Nanobody variants against Finegoldia GTP cyclohydrolase I

This site on GTP cyclohydrolase I from Finegoldia mixes exposed aromatic and aliphatic side chains with many carboxylates and a pair of lysines. A binder has to cover the nonpolar patches without stripping water from charges it cannot pair. All structures here are generated by modelling, and every effect on binding is calculated from them rather than measured.

Target sequence: MITYKLDVYILEDYIDLLIKKLGEEKIITIGNYDYCYTTSKVKGHFMPNDLANNFSGEKNIINEVDEIKLEFRTTENNIKKCIQIIEDVHPYEECVYDIFEIKNFK

Starting nanobody sequence: EVQLVESGGGLVQPGGSLRLSCAASGRTSSIGPMAWYRQAPGKGRELVAGISRRGSTVYADSVKGRFTISRDNAKNTLYLQMNSLRPEDTAVYYCVALARPKRGEHISNDEPSAYWGQGTLVTVSS

Structure prediction before any mutation:
């Protein structure tokens, strides 16, 4: 069975809703353990250029935002629903998450 | 900017019901998910129920089957129907609206990512 690791970068205020939904749907269940995830506090950095629209901060300077890096594993059977939940809870135009296929050697 | 005003709290006996409402005003088009949180005396704030813009819901295990969250996007109002109330449901209940970003992949630290109401007290006591 193919397994995936997800890295989701999200605002702290969204964590409760996202984790509750993922847990209810057993997306983040590993064997006998429910709610298997880790979080890290991170600083996101970006500099909006002249083409950026609707940005409320300063363009052409590096901006800093407080975020949570949420990490967890799930299976190929869950990945489509996992993506739907992430996009539903936090429907960013630019919701940032990375999906990695985990190779199980030995 | 979004303002949230809760109503519907009060004193009720165990087994009773209350309906909380939360009216949103201001830039309501920037609201994504909404939720009810509660804070009991001496405890931290906890998620009670959440609802996405598309209507998908979550509930704390302690309230499943007793509470129903709903939202009326046309009226910009969030509701919590609370049935079969128990003394442990006593808390200040807060309406929360999470901001939907309109720029980039991040909201700057100068922008609120969540809007909170003032809270409404629910007391369940015989």
């Amino acid at each position: 069975m193919i397994t995936y690791k997800l890295d989701v970068y999200i605002l702290e205020d969204y964590i409760d809703l996202l984790i509750k939904k993922l847990g209810e749907e057993k997306i983040i269940t590993i064997g006998n353990y429910d709610y298997c995830y880790t979080t890290s506090k991170v600083k996101g950095h970006f500099m909006p250029n002249d083409l950026a629209n609707n940005f409320s901060g300063e363009k052409n300077i590096i901006n800093e935002v407080d975020e949570i890096k949420l990490e967890f594993r799930t299976t190929e059977n869950n990945i489509k629903k996992c993506i739907q939940i992430i996009e539903d809870v936090h429907p960013y135009e630019e919701c940032v998450y990375d999906i990695f296929e985990i190779k199980n050697f030995k | 900017e979004v303002q949230l005003v809760e109503s519907g709290g009060g004193l009720v006996q165990p087994g009773g019901s209350l309906r909380l409402s939360c009216a949103a005003s201001g830039r309501t088009s920037s609201i994504g998910p909404m939720a009810w949180y509660r804070q009991a005396p001496g405890k931290g704030r906890e998620l009670v129920a959440g609802i996405s813009r598309r209507g998908s819901t979550v509930y704390a295990d302690s309230v499943k089957g007793r509470f129903t969250i709903s939202r009326d996007n046309a009226k910009n109002t969030l509701y919590l129907q609370m049935n079969s109330l128990r003394p442990e449901d006593t808390a200040v209940y807060y309406c929360v609206a999470l901001a939907r970003p309109k720029r980039g992949e991040h909201i700057s630290n100068d922008e609120p990512s969540a809007y909170w109401g003032q809270g409404t007290l629910v007391t369940v006591s015989s």

The starting nanobody lays its framework, CDR1 and CDR2 along the target helix running from Asp13 to Glu24, while CDR3 reaches across to target Phe46 and Val65. Each mutant is made from and compared with the working design, meaning the best so far. Edited residues always belong to the nanobody, and the partners they touch belong to the target.

The first mutant combines S52P, H106F and N109G. In CDR2, Ser52 hydrogen-bonds to target Asp88, while in CDR3, His106 rests on Phe46 and Val65 and Asn109 grazes Asp66. Computed binding goes down. The mutant has no reliable placement, so its contacts are unknown, but proline lacks the hydroxyl that serine can offer Asp88, which may contribute.

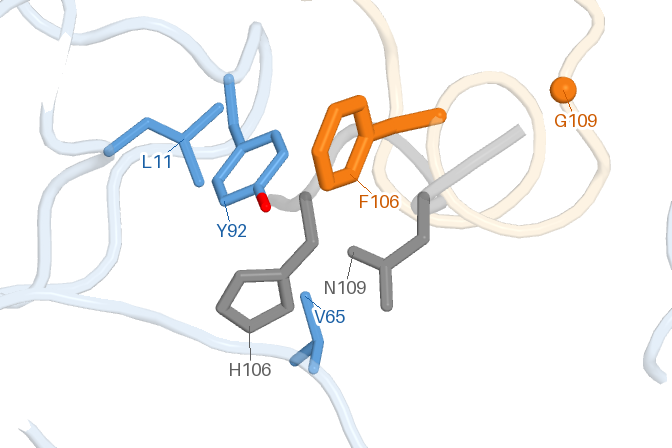
H106F and N109G near target Leu11, Val65 and Tyr92, with old side chains in gray overlaid on the new pose, new ones in orange and target residues in blue. Dashes in these pictures mark polar contacts in a single prediction; the description keeps to bonds found in a majority of the models.

S56V, P101I and A114G come next. Ser56 in CDR2 hydrogen-bonds to target Lys21, and in CDR3, Pro101 brushes Tyr92 and Ala114 sits against Asp13. The calculation disfavors this mutant and leaves its position uncertain. Possible costs are that valine cannot accept a side-chain hydrogen bond and glycine has no methyl group to pack.

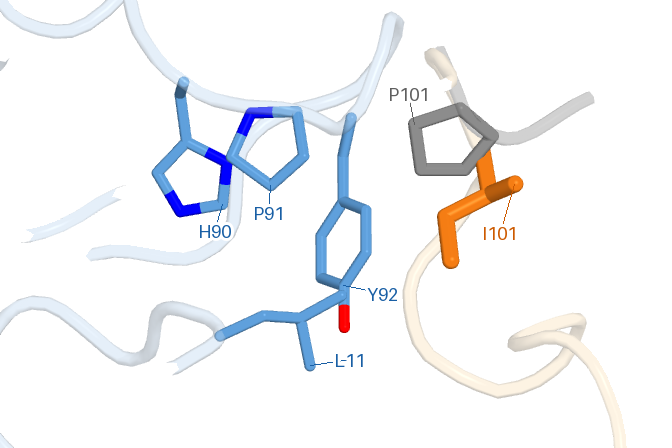
P101I with target Leu11, His90, Pro91 and Tyr92.

P33L changes a CDR1 proline lying on target Tyr14 and Leu17, and E105G removes a CDR3 glutamate with no regular partner. The result is a poorer predicted binder with no dependable pose. Both edits allow more backbone freedom, which could make the loops costlier to order.

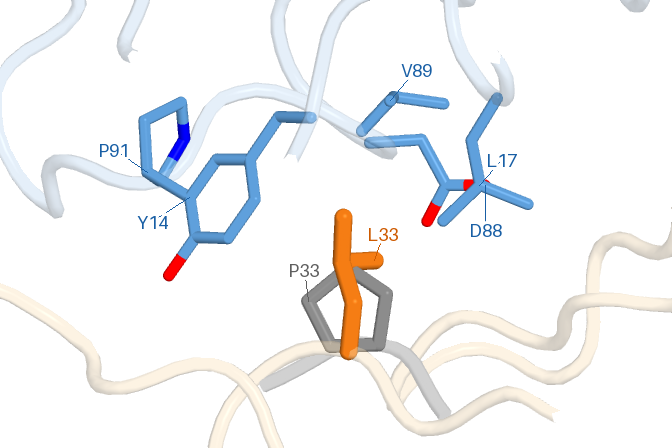
P33L among target Tyr14, Leu17, Asp88 and Val89.

K102D, G104S and E105L all fall in CDR3. Lys102 just reaches target Glu93, and the other two residues make no lasting contact. Computed binding drops sharply, and the complex is poorly defined. An aspartate near Glu93 could be repelled, although its effect cannot be separated from the other edits.

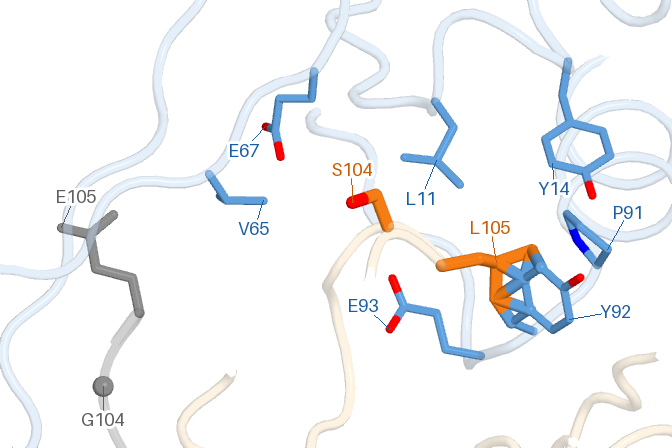
E105L and G104S, overlaid on the new pose, with target Tyr14, Glu67, Tyr92 and Glu93.

N109Y and A114Y put tyrosines into CDR3 where Asn109 skims target Asp66 and Ala114 meets Asp13. This pair is disfavored by the calculation. No trustworthy structure emerges, so contacts cannot explain the loss.

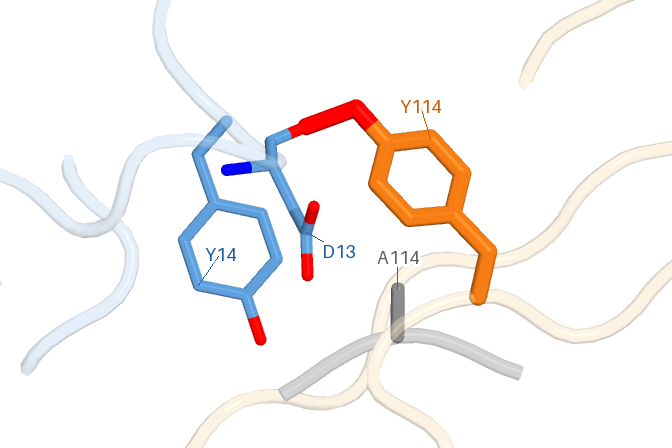
A114Y beside target Asp13 and Tyr14.

Y59K replaces a CDR2 tyrosine that has backbone hydrogen bonds with target Lys20 and Glu24, and K102F replaces the lysine near Glu93. The mutant is a poorer predicted binder, and its orientation is unresolved. Losing a positive charge beside an acidic loop is one possible cause.

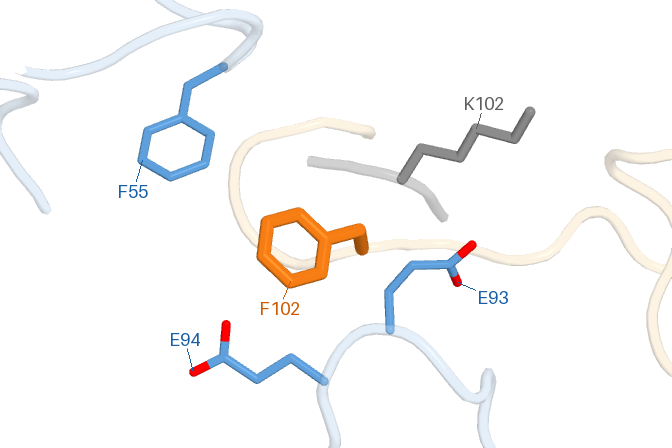
K102F, overlaid on the new pose, with target Phe55, Glu93 and Glu94.

Another CDR3 mutant carries L98M, R103T and S113N. Leu98 lies against target Asp13 and Tyr14, Ser113 hydrogen-bonds to Asp13, and Arg103 has no settled partner. The calculation strongly disfavors it and finds no convincing arrangement. Two of the edits alter neighbors of Asp13, so the fit at that end of the helix may suffer.

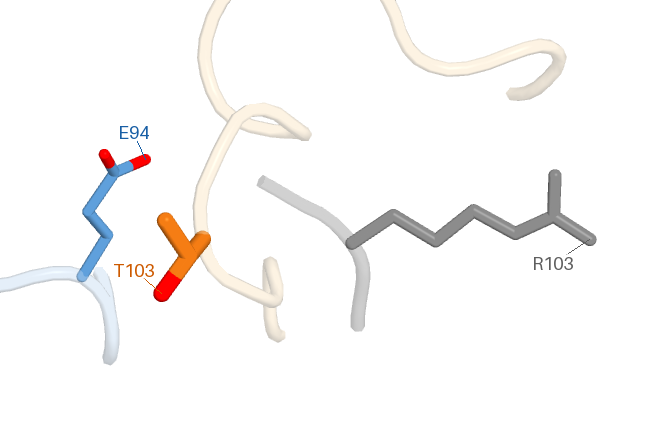
R103T, overlaid on the new pose, with target Glu94.

G50N, L98H and P101I alter a CDR2 glycine that grazes target Leu17, the leucine on Asp13 and Tyr14, and the proline near Tyr92. Computed binding falls. The new contacts are uncertain, but polar side chains at 50 and 98 may suit the largely nonpolar Tyr14 and Leu17 patch poorly.

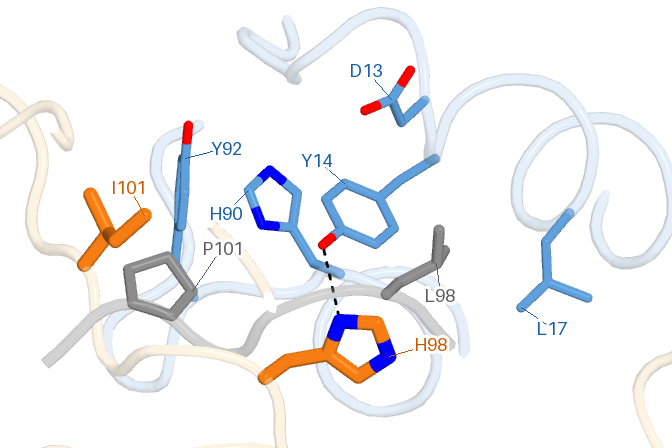
P101I and L98H with target Asp13, Tyr14, Leu17 and Tyr92.

G50S and Y59A change the same glycine beside target Leu17 and the tyrosine whose backbone bonds to Lys20 and Glu24. Together they give a much poorer predicted binder that cannot be placed reliably. Alanine keeps its backbone groups, so any harm at 59 is probably indirect, perhaps through lost support for CDR2.

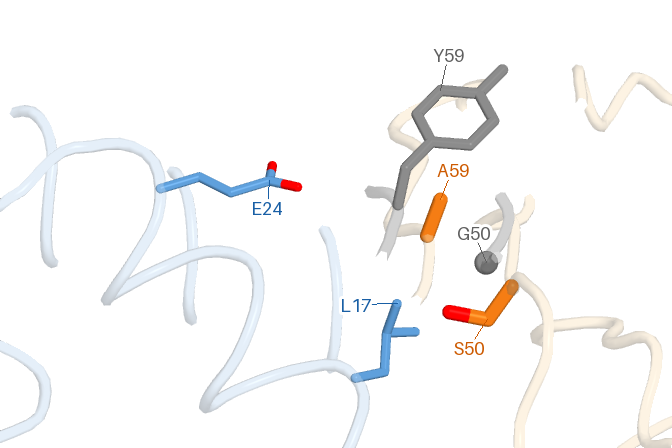
Y59A and G50S with target Leu17 and Glu24.

Y59F removes only the hydroxyl from that tyrosine near target Lys20 and Glu24, while A114V enlarges the alanine on Asp13. Computed binding goes down, again without a clear pose. Glycine, tyrosine and valine at 114 have now all appeared in disfavored mutants, suggesting that alanine is a good size, though none is tested alone.

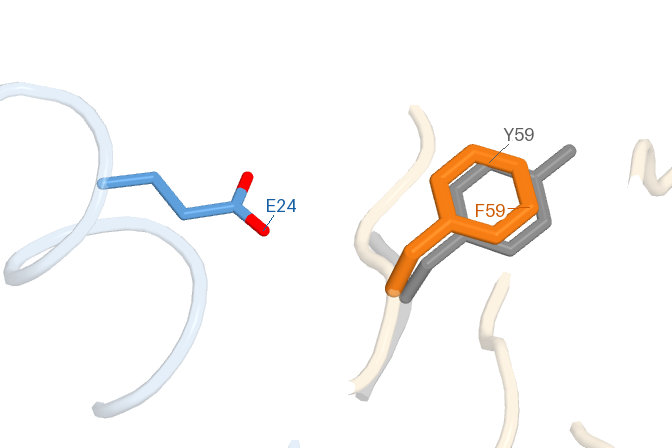
Y59F beside target Glu24.

R100V and R103Y replace two CDR3 arginines. Arg100 has only glancing contact with target Tyr14 and Pro91, and Arg103 has no steady contact. The mutant is a better predicted binder and succeeds the starting sequence as the working design, carrying both edits forward. Val100 now packs against Pro91, and Tyr103 lies on Asn54 and Glu93. Trading two loosely engaged side chains for ones that pack probably helps, but either could account for the gain.

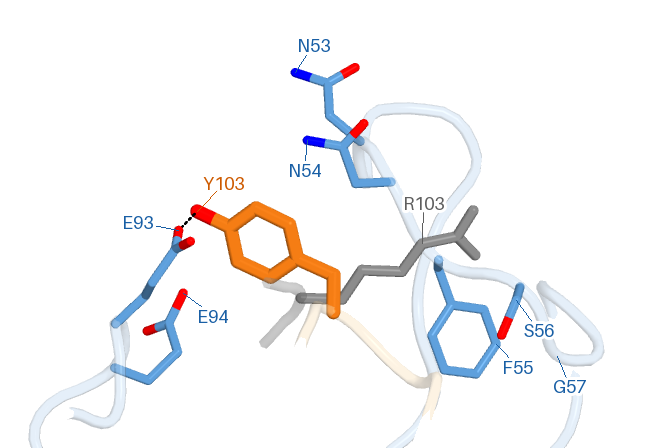
R103Y with target Asn54, Phe55, Ser56 and Glu93.

A99M and P101M are then combined with Y103R, which restores the arginine. In this stretch of CDR3, Ala99 makes a backbone hydrogen bond to target Tyr14, Pro101 rests on Tyr92, and Tyr103 covers Asn54 and Glu93. Computed binding goes up by a large margin, and all three edits enter the working design.

Met99 keeps the bond to Tyr14. Met101 touches Leu11 and forms backbone-to-backbone hydrogen bonds with Pro91 and Glu93, while Arg103 lies against Phe46 and Tyr92 and forms a salt bridge with Glu67. Elsewhere in the nanobody, Val100 shifts from target Pro91 to Glu93, Lys102 gains a salt bridge to Glu93, Glu105 meets Phe55, and Pro33 leaves Tyr14. Replacing proline supplies a backbone NH and may let the loop settle differently. That is unlikely to be the whole explanation, since both earlier mutants containing P101I are disfavored.

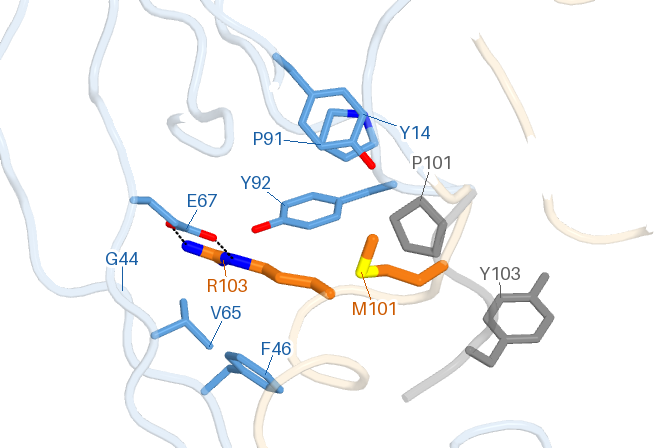
Y103R and P101M, overlaid on the new pose, with target Phe46, Glu67, Pro91 and Tyr92.

M99E and G104A change the methionine whose backbone bonds to target Tyr14 and a glycine lightly touching Phe46, Phe55 and Val65. The calculation disfavors the pair. Glu99 keeps the backbone bond, Ala104 packs against both phenylalanines, and packing on target Tyr14 and Leu17 increases. However, nanobody Lys102 loses Asn54 and its salt bridge to Glu93, and nanobody Glu105 loses Phe55. The added methyl may displace the loop, or the added charge may suit this acidic surface poorly.

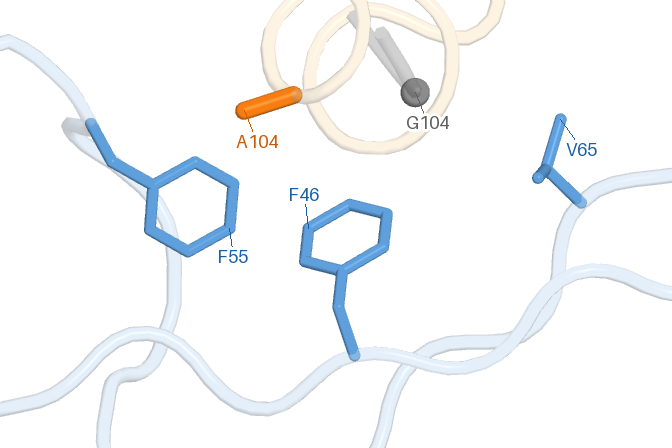
G104A with target Phe46, Phe55 and Val65.

S52D replaces the CDR2 serine bonded to target Asp88, and I107V trims a CDR3 isoleucine resting on Val65. This mutant is favored by the calculation, and the working design takes both edits. Val107 still touches Val65. Asp52 forms a salt bridge with Lys21, although it also sits near the like charge of Asp88. Nanobody Arg53 gains hydrogen bonds to the backbone of Glu87 and Asp88, nanobody Arg54 packs against Asp88, and nanobody Tyr59 loses its bond to Glu24. The surrounding positive charges plausibly make the two neighboring carboxylates tolerable.

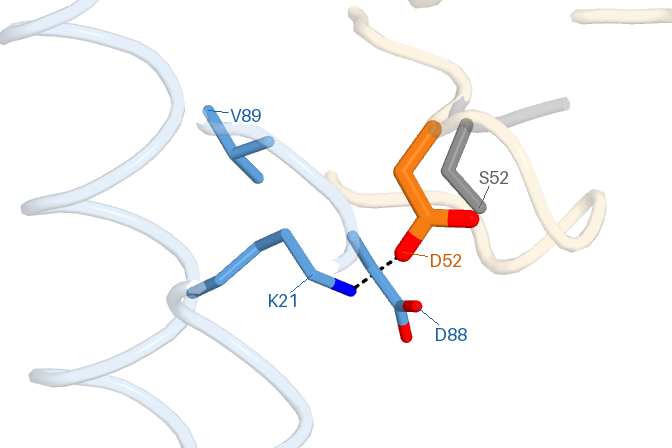
S52D with target Lys21, Asp88 and Val89.

L98V, K102E and V107L each alter a CDR3 contact. Leu98 lies on target Asp13 and Tyr14, Lys102 lies along Asn54 and Phe55 and pairs with Glu93, and Val107 touches Val65. Computed binding falls steeply, leaving no credible pose. Reversing the charge opposite Glu93 is a likely contributor, consistent with the earlier mutant containing K102D.

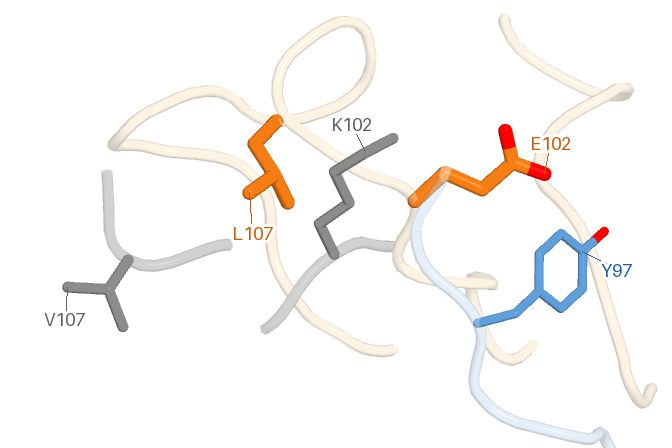
K102E and V107L, overlaid on the new pose, with target Tyr97.

R54Y replaces the CDR2 arginine salt-bridged to target Asp88, and V100N replaces the valine against Glu93. This is a far poorer predicted binder, whose placement is unreliable. Tyrosine cannot supply the positive charge, which may leave nanobody Asp52 and target Asp88 less well compensated.

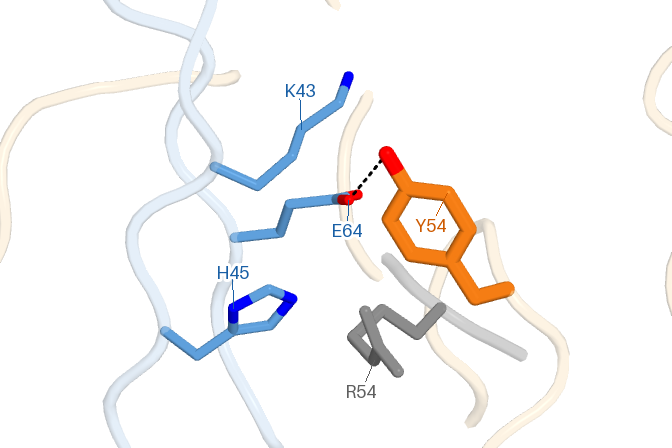
R54Y, overlaid on the new pose, with target Lys43, His45 and Glu64.

K102H and H106I change the lysine that contacts target Asn54, Phe55 and Glu93 and a histidine that now rests on Leu11. The calculation heavily disfavors the mutant and yields no well-defined interface. Histidine is shorter than lysine and mostly neutral, so it probably cannot maintain the salt bridge, though the edit at 106 may also matter.

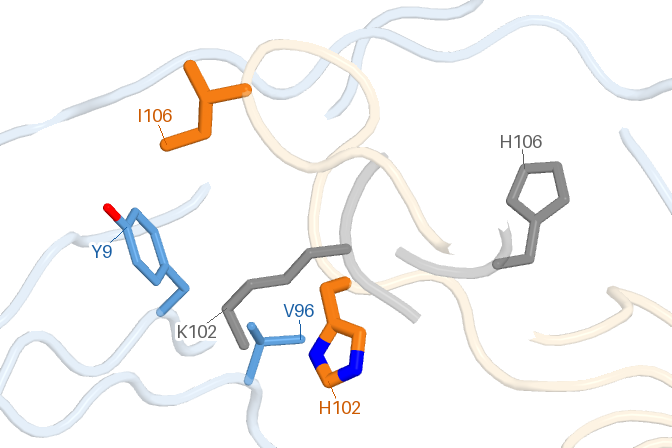
K102H and H106I, overlaid on the new pose, with target Tyr9 and Val96.

R54F and L98F put phenylalanines in place of the arginine paired with target Asp88 and the leucine on Asp13 and Tyr14. Computed binding goes down greatly. Phe54 hardly reaches Asp88, and the salt bridge is gone, while Phe98 keeps the leucine's partners and adds Leu17. Nanobody Tyr59 and Ser113 gain hydrogen bonds, but framework Tyr37 loses its bond to target Asp16, and some packing on target Val89 and Lys21 disappears. The extra aromatic contact apparently cannot offset these losses.

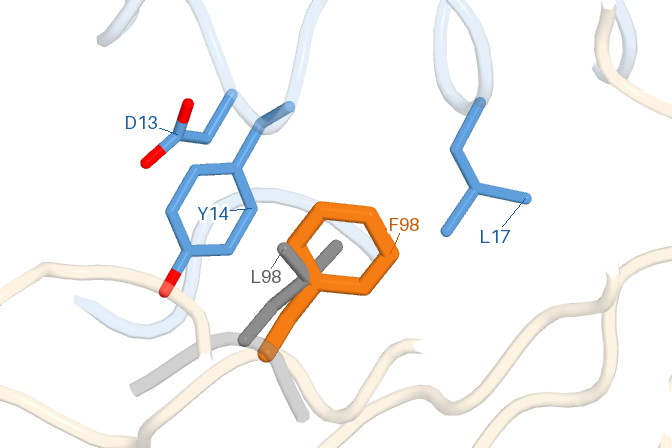
L98F with target Asp13, Tyr14 and Leu17.

The best design overall carries S52D, A99M, R100V, P101M and I107V, with position 103 back at arginine. It is a far better predicted binder than the start, and its interface is modelled with confidence.

Final nanobody sequence: EVQLVESGGGLVQPGGSLRLSCAASGRTSSIGPMAWYRQAPGKGRELVAGIDRRGSTVYADSVKGRFTISRDNAKNTLYLQMNSLRPEDTAVYYCVALMVMKRGEHVSNDEPSAYWGQGTLVTVSS

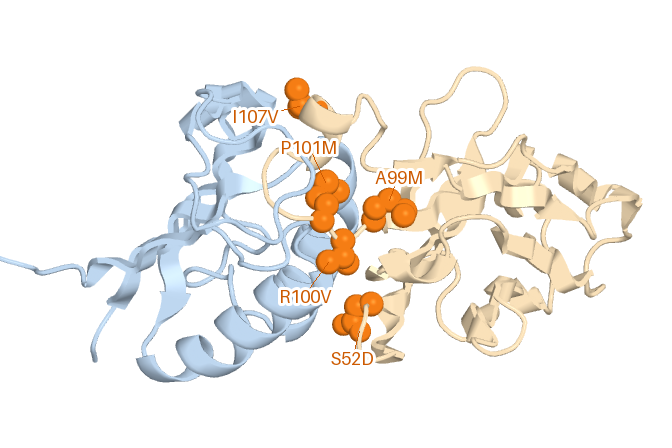
The final complex, with the target in pale blue, the nanobody in pale orange and side chains that differ from the start as orange spheres.

The predictions favor a binder that matches this target's charges locally. Nanobody Arg54, Lys102 and Arg103 offer long, positive side chains to target Asp88, Glu93 and Glu67, respectively, and framework Lys64 pairs with Glu24. Nanobody Asp52 and Asp61 offer carboxylates to target Lys21 and Lys20. Along the target helix, the favored design keeps small or medium nonpolar residues at Pro33, Leu47, Val58, Leu98 and Ala114, with Tyr37 hydrogen-bonding to target Asp16. In CDR3, it has a backbone at Met101 that can pair with target Pro91 and Glu93, compact valines at 100 and 107, and a glycine at 104.

The calculations argue against removing the positive charge at nanobody positions 54 or 102, replacing Leu98, Tyr59 or His106, enlarging Gly50, or resizing Ala114. Because every mutant combines edits, these are patterns across variants rather than isolated effects. Added packing is disfavored in the mutants where it comes with the loss of a salt bridge to target Asp88 or Glu93.